# Designing a nanobody against a UPF0033 domain protein

The target was a UPF0033 domain-containing protein from Alphaproteobacteria: MTENHSENTLDLSGLLCPLPVLKARKRLEGMAPGAILKVIATDPMSAIDMPHFCNEQGHELLDQQQHGPALIFRIRRS

The starting nanobody, numbered sequentially along its chain, was: EVQLVESGGGLVKPGGSLRLSCAASGFTDSNATTAWFRQAPGKEREFVSAILPGGTTAYADSVKGRFTISRDNAKNSLYLQMNSLRAEDTAVYYCARFELIRVGGSIKLKQYWGQGTLVTVSS

Nothing here was measured: all structures and binding effects are computational predictions.

Mutant 1. The first substitution was T to Y at position 56, in the binder's CDR2 loop, where threonine rested against target P44. Versus the starting design, it was predicted to bind better, and it was kept. The larger ring reached target G68 and P69, probably helping by covering that loop. Elsewhere, the binder's P53 backbone gained a hydrogen bond to target Q66, and binder L109 traded target H52 for I48.

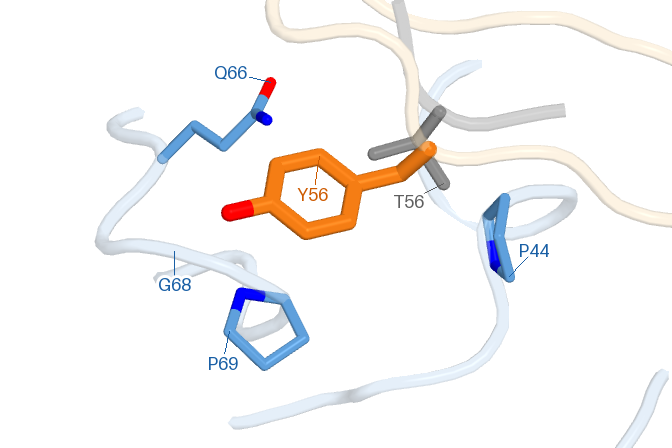
T to Y at position 56, with the old side chain gray, the new one orange, and target P44, Q66, G68 and P69 blue. The close-ups each come from a single predicted structure, whose polar contacts are dashed; some don't hold up in repeat predictions, and the text doesn't count them.

Mutant 2. CDR3 took R to V at position 102, G to P at 105 and S to N at 106. R102 and S106 had hydrogen-bonded to the target backbone at L62 and L61, respectively, while G105 grazed both. The result was a far looser predicted binder than the best design so far. No reliable binding pose emerged, perhaps because the loop's hold on that strand was disrupted.

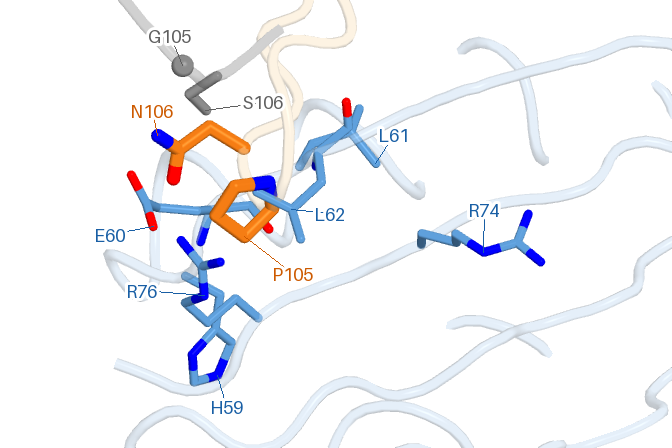
S to N at position 106 and G to P at 105, overlaid on the earlier pose near target E60, L61 and L62.

Mutant 3. This paired P to S at position 53 with S to R at 106. The proline's backbone had bonded to target Q66, and the serine had contacted target E60 and L61. Predicted affinity was severely compromised. The nanobody could not be placed with confidence, leaving no contacts to explain the drop.

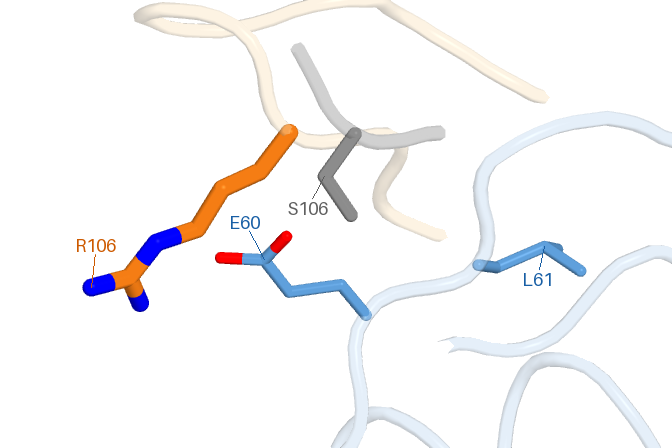
S to R at position 106, beside target E60 and L61.

Mutant 4. Y to T at position 56 removed the ring lying on target G68 and P69, while S to R at 106 again replaced the serine bonded to target L61. With these substitutions, the complex was predicted to form far less readily. T56 returned to target P44 and R106 still touched target E60, but the hydrogen bonds from position 106 and binder P53 were gone. Either substitution could have contributed.

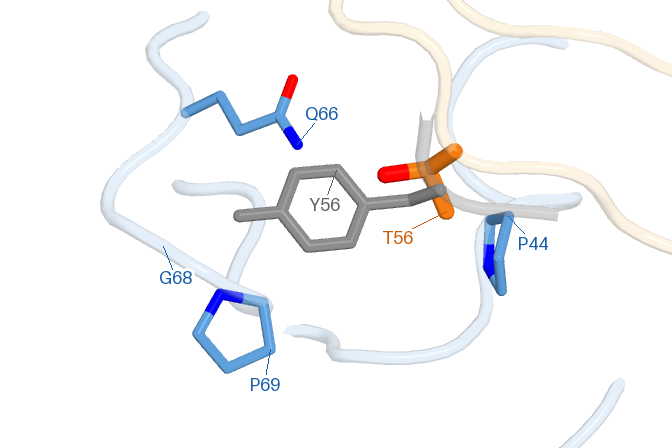
Y to T at position 56, with target P44, Q66, G68 and P69.

Mutant 5. Next, S to R at position 106 came alone, replacing the serine that touched target E60 and bonded to the L61 backbone. Versus the best design so far, it was predicted to bind far worse. Arginine formed a salt bridge with target E60, but the serine's hydrogen bond disappeared, as did the one from binder P53 to target Q66. An attractive charge pair apparently could not offset the disturbance.

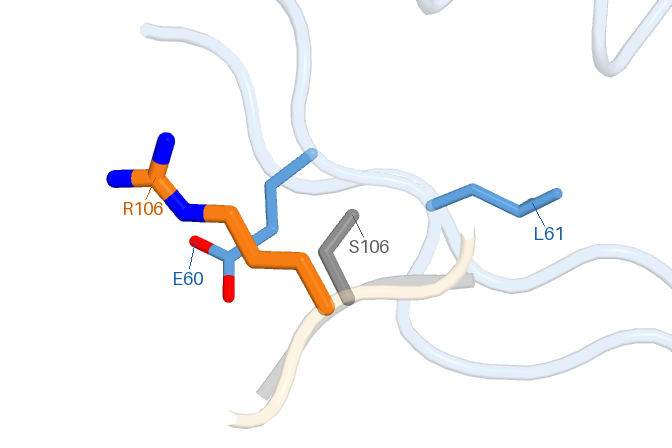
S to R at position 106, next to target E60 and L61.

Mutant 6. P to Q at position 53 and Y to I at 56 changed the residues contacting target Q66, G68 and P69. This pair gave a looser predicted binder than the best design so far. Q53 found no lasting partner, I56 only brushed target Q66, and binder L52 lost target L71. CDR2 probably covered the target less well.

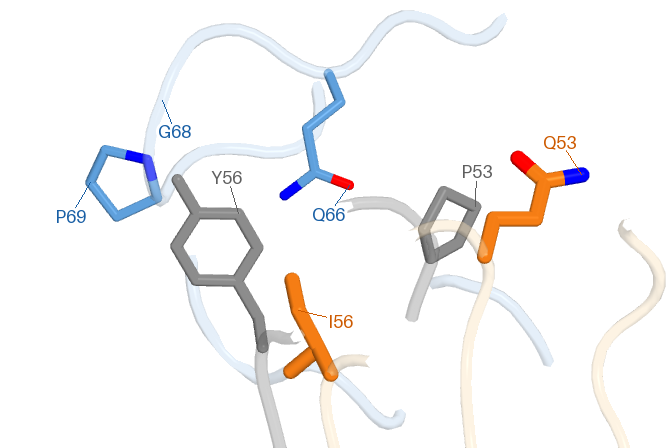
Y to I at position 56 and P to Q at 53, with target Q66, G68 and P69.

Mutant 7. L to Y at position 52 came with A to Y at 58. Both old residues sat against target P44, and the leucine also met A47 and L71. Computed affinity fell sharply. There was no trustworthy pose, possibly because two added rings overcrowded a close-fitting patch.

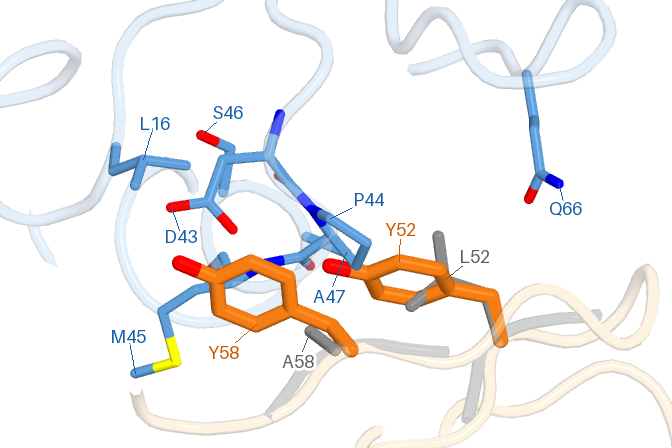
L to Y at position 52 and A to Y at 58, overlaid on the earlier pose near target P44, M45 and A47.

Mutant 8. The substitutions were G to T at position 54, which had no stable contact, and I to M at 107, which lay against target L61 and D63. With both in place, the complex was predicted to form more readily, and both were carried forward. T54 touched target Q66 and hydrogen-bonded to it, replacing the bond from binder P53. M107 preserved the isoleucine's contacts, including a backbone bond to target L61. The Q66 contact is a plausible explanation, but neither substitution was tested alone.

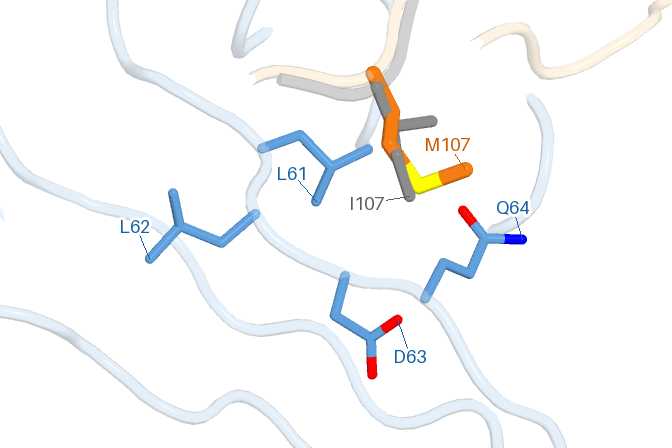
I to M at position 107, along target L61, L62, D63 and Q64.

Mutant 9. A to V at position 58 enlarged a side chain resting on target P44. Versus the best design so far, predicted binding was far worse. Valine added a contact with target M45, and binder Q111 bonded to target H52, but binder Y56 left target G68 and P69, and binder L52 left L71. The extra bulk probably pushed CDR2 out of place.

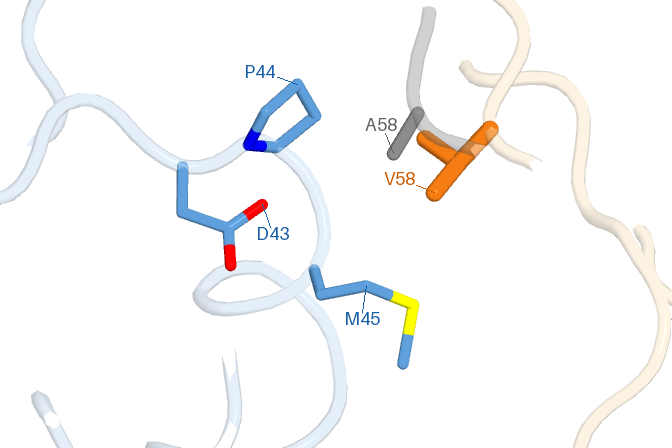
A to V at position 58, with target D43, P44 and M45.

Mutant 10. This combined G to R at position 105, L to Q at 109 and Q to A at 111. The glycine had skimmed target L61 and L62, the leucine lay on I48 and P51, and the glutamine just reached H52. The trio made a tighter predicted binder and became the best design so far. R105 formed a salt bridge with target E60, though near the like-charged target R76. Q109 kept target P51 and hydrogen-bonded to the I48 backbone. A111 had no steady partner, and binder S106 lost its bond to target L61. The new polar contacts may have helped, but their contributions could not be separated.

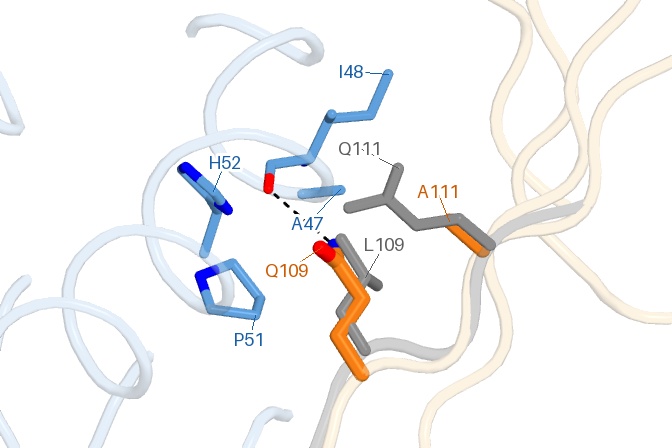
L to Q at position 109 and Q to A at 111, with target A47, I48, P51 and H52.

Mutant 11. A to S at position 50, Y to I at 56 and R to Y at 105 came together. The alanine had grazed target I48, the tyrosine covered P44, G68 and P69, and the arginine paired with E60. Expected affinity was greatly reduced. No dependable pose was found; losing the ring at 56 was one possible cause.

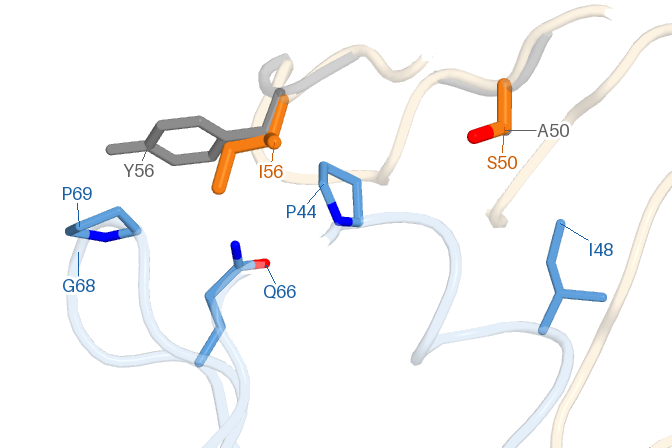
Y to I at position 56 and A to S at 50, overlaid on the earlier pose near target P44, I48, G68 and P69.

Mutant 12. Y to H at position 56 and A to V at 58 altered two residues touching target P44, with the tyrosine also reaching G68 and P69. After these changes, the modelled complex formed far less readily. V58 stayed on target P44, while H56 merely brushed target Q66. Valine had already been costly alone, so histidine's share was unclear.

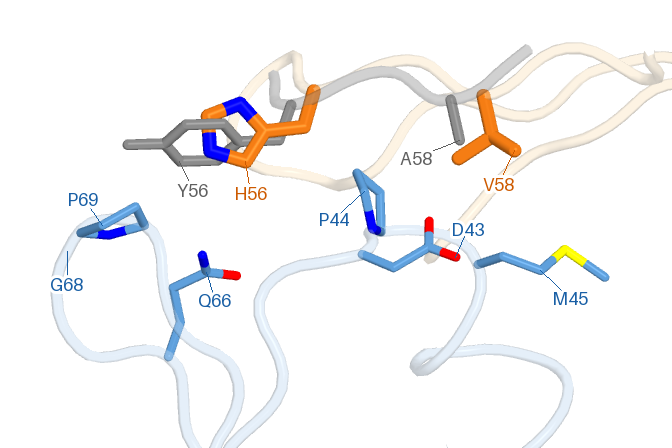
Y to H at position 56 and A to V at 58, with target P44, Q66, G68 and P69.

Mutant 13. A to Y at position 32 changed a CDR1 residue with no consistent target contact. Versus the best design so far, it was predicted to bind worse. The tyrosine made no steady contact either, so the interface offered no explanation.

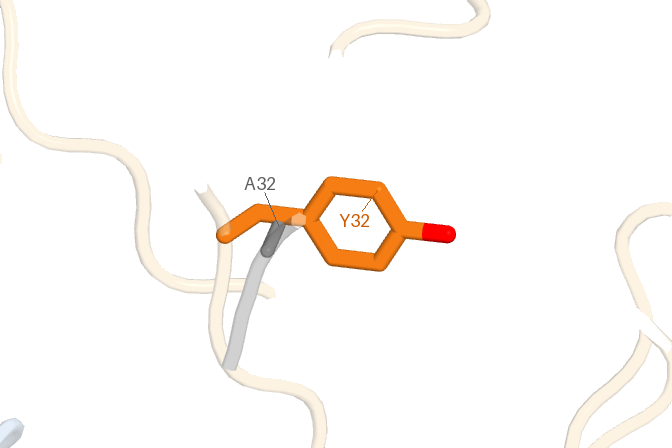
A to Y at position 32, with no target residue close enough to draw.

Mutant 14. This mutant carried A to G at position 50, L to Y at 52 and R to L at 105. The alanine had lightly touched target I48, the leucine met P44, A47 and L71, and the arginine paired with E60. It came out as a far looser predicted binder than the best design so far. Its pose was uncertain, as in mutant 7, hinting that their shared Y52 fitted poorly.

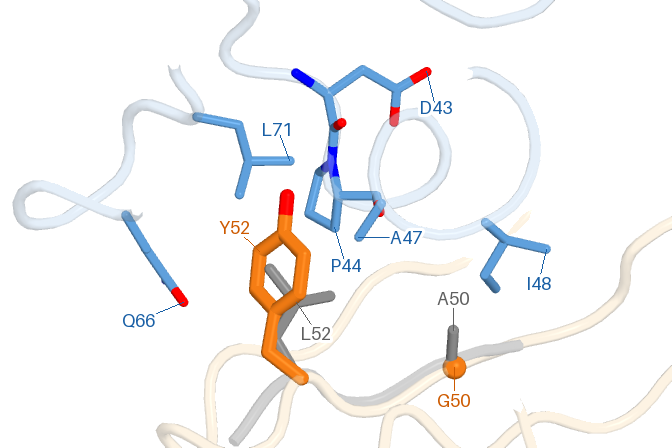
L to Y at position 52 and A to G at 50, with target P44, A47, I48 and L71.

Mutant 15. S to M at position 106 replaced a serine that by now only leaned on target E60. Predicted affinity was essentially unaltered, and serine stayed. Methionine made the same contact. Size alone therefore seemed unlikely to explain arginine's earlier cost, although serine had still had a hydrogen bond to lose back then.

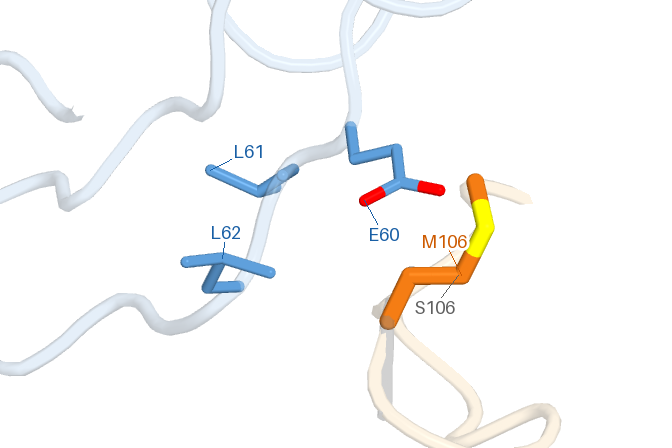
S to M at position 106, beside target E60, L61 and L62.

Mutant 16. T to S at position 33, T to E at 57 and R to Y at 105 replaced residues that, respectively, touched target I48, grazed P44 and paired with E60. With all three, the complex was predicted to form far less readily. S33 kept its contact, E57 had no steady one, and Y105 only skimmed target L62. CDR2 lost its hydrogen bond to target Q66 and contacts with A47 and G68, suggesting that the loop had been unseated.

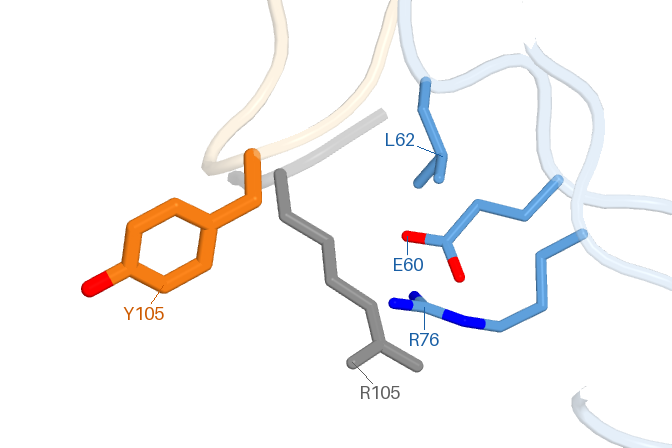
R to Y at position 105, with target E60, L62 and R76.

Mutant 17. T to S at position 54 and R to G at 105 changed the partners of target Q66 and E60. Versus the best design so far, this mutant was predicted to bind about equally well, and it was not adopted. S54 kept the hydrogen bond, while G105 just grazed target L62. Unless the two effects cancelled, a hydroxyl sufficed at 54 and the salt bridge added little, perhaps offset by repulsion from target R76.

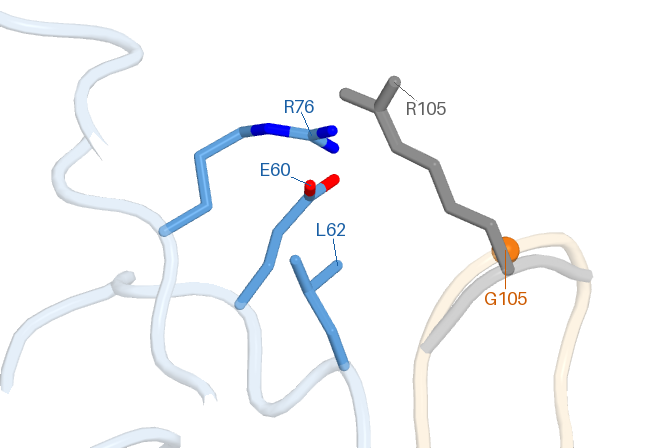
R to G at position 105, with target E60, L62 and R76.

Mutant 18. L to W at position 52 and A to N at 58 enlarged two residues on target P44, the leucine also touching A47 and L71. The pair produced a far looser predicted binder than the best design so far. No convincing pose emerged, again consistent with crowding around target P44.

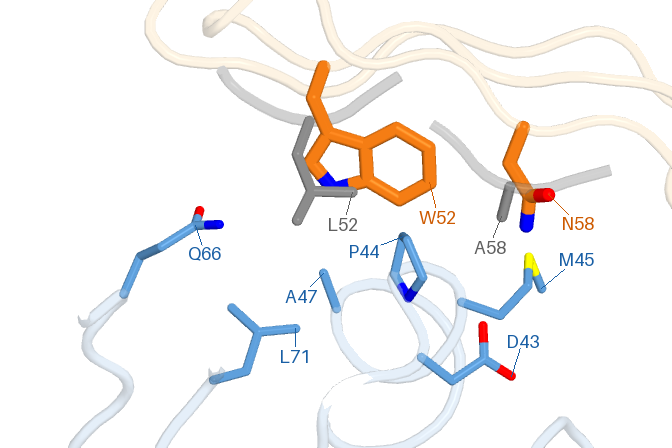
L to W at position 52 and A to N at 58, with target P44, M45, A47 and L71.

The best design overall was mutant 10, which carried T54, Y56, R105, M107, Q109 and A111. It was predicted to bind far better than the starting nanobody, with a confidently modelled interface.

Its sequence was: EVQLVESGGGLVKPGGSLRLSCAASGFTDSNATTAWFRQAPGKEREFVSAILPTGYTAYADSVKGRFTISRDNAKNSLYLQMNSLRAEDTAVYYCARFELIRVGRSMKQKAYWGQGTLVTVSS

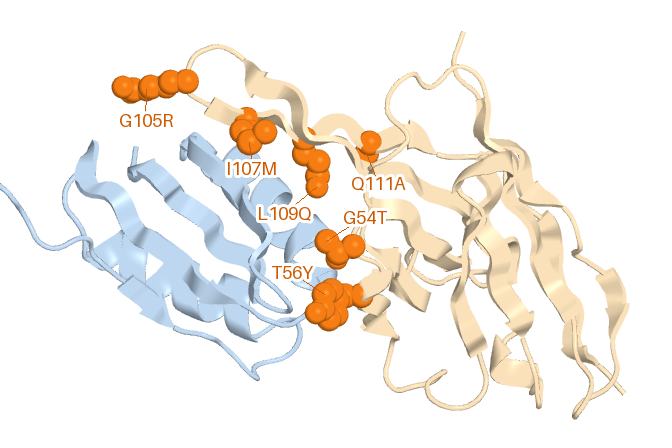
The final complex, with the target pale blue, the binder pale orange and side chains that differ from the start as orange spheres.

Around target P44, the predictions favored a close-fitting CDR2: leucine at binder position 52, a small alanine at 58, and tyrosine at 56 to reach target G68 and P69. A small hydroxyl side chain at 54 suited target Q66. Binder T33, F47 and F98 covered the hydrophobic target residues M45 and I48, though none was tested alone.

In CDR3, the favored design followed the target strand from E60 to Q64. Binder M107 and R102 hydrogen-bonded to its backbone, R102 also paired with target D63, and binder L100 supplied nonpolar packing. Binder Q109 both touched target P51 and bonded to the I48 backbone.

The predictions argued against enlarging binder position 58, arginine at 106 and tyrosine at 32. Mutants with aromatic residues at 52 or without Y56 also fared poorly, though always alongside other changes. A salt bridge to target E60 was no guarantee of better predicted binding; keeping CDR2 seated appeared to matter more.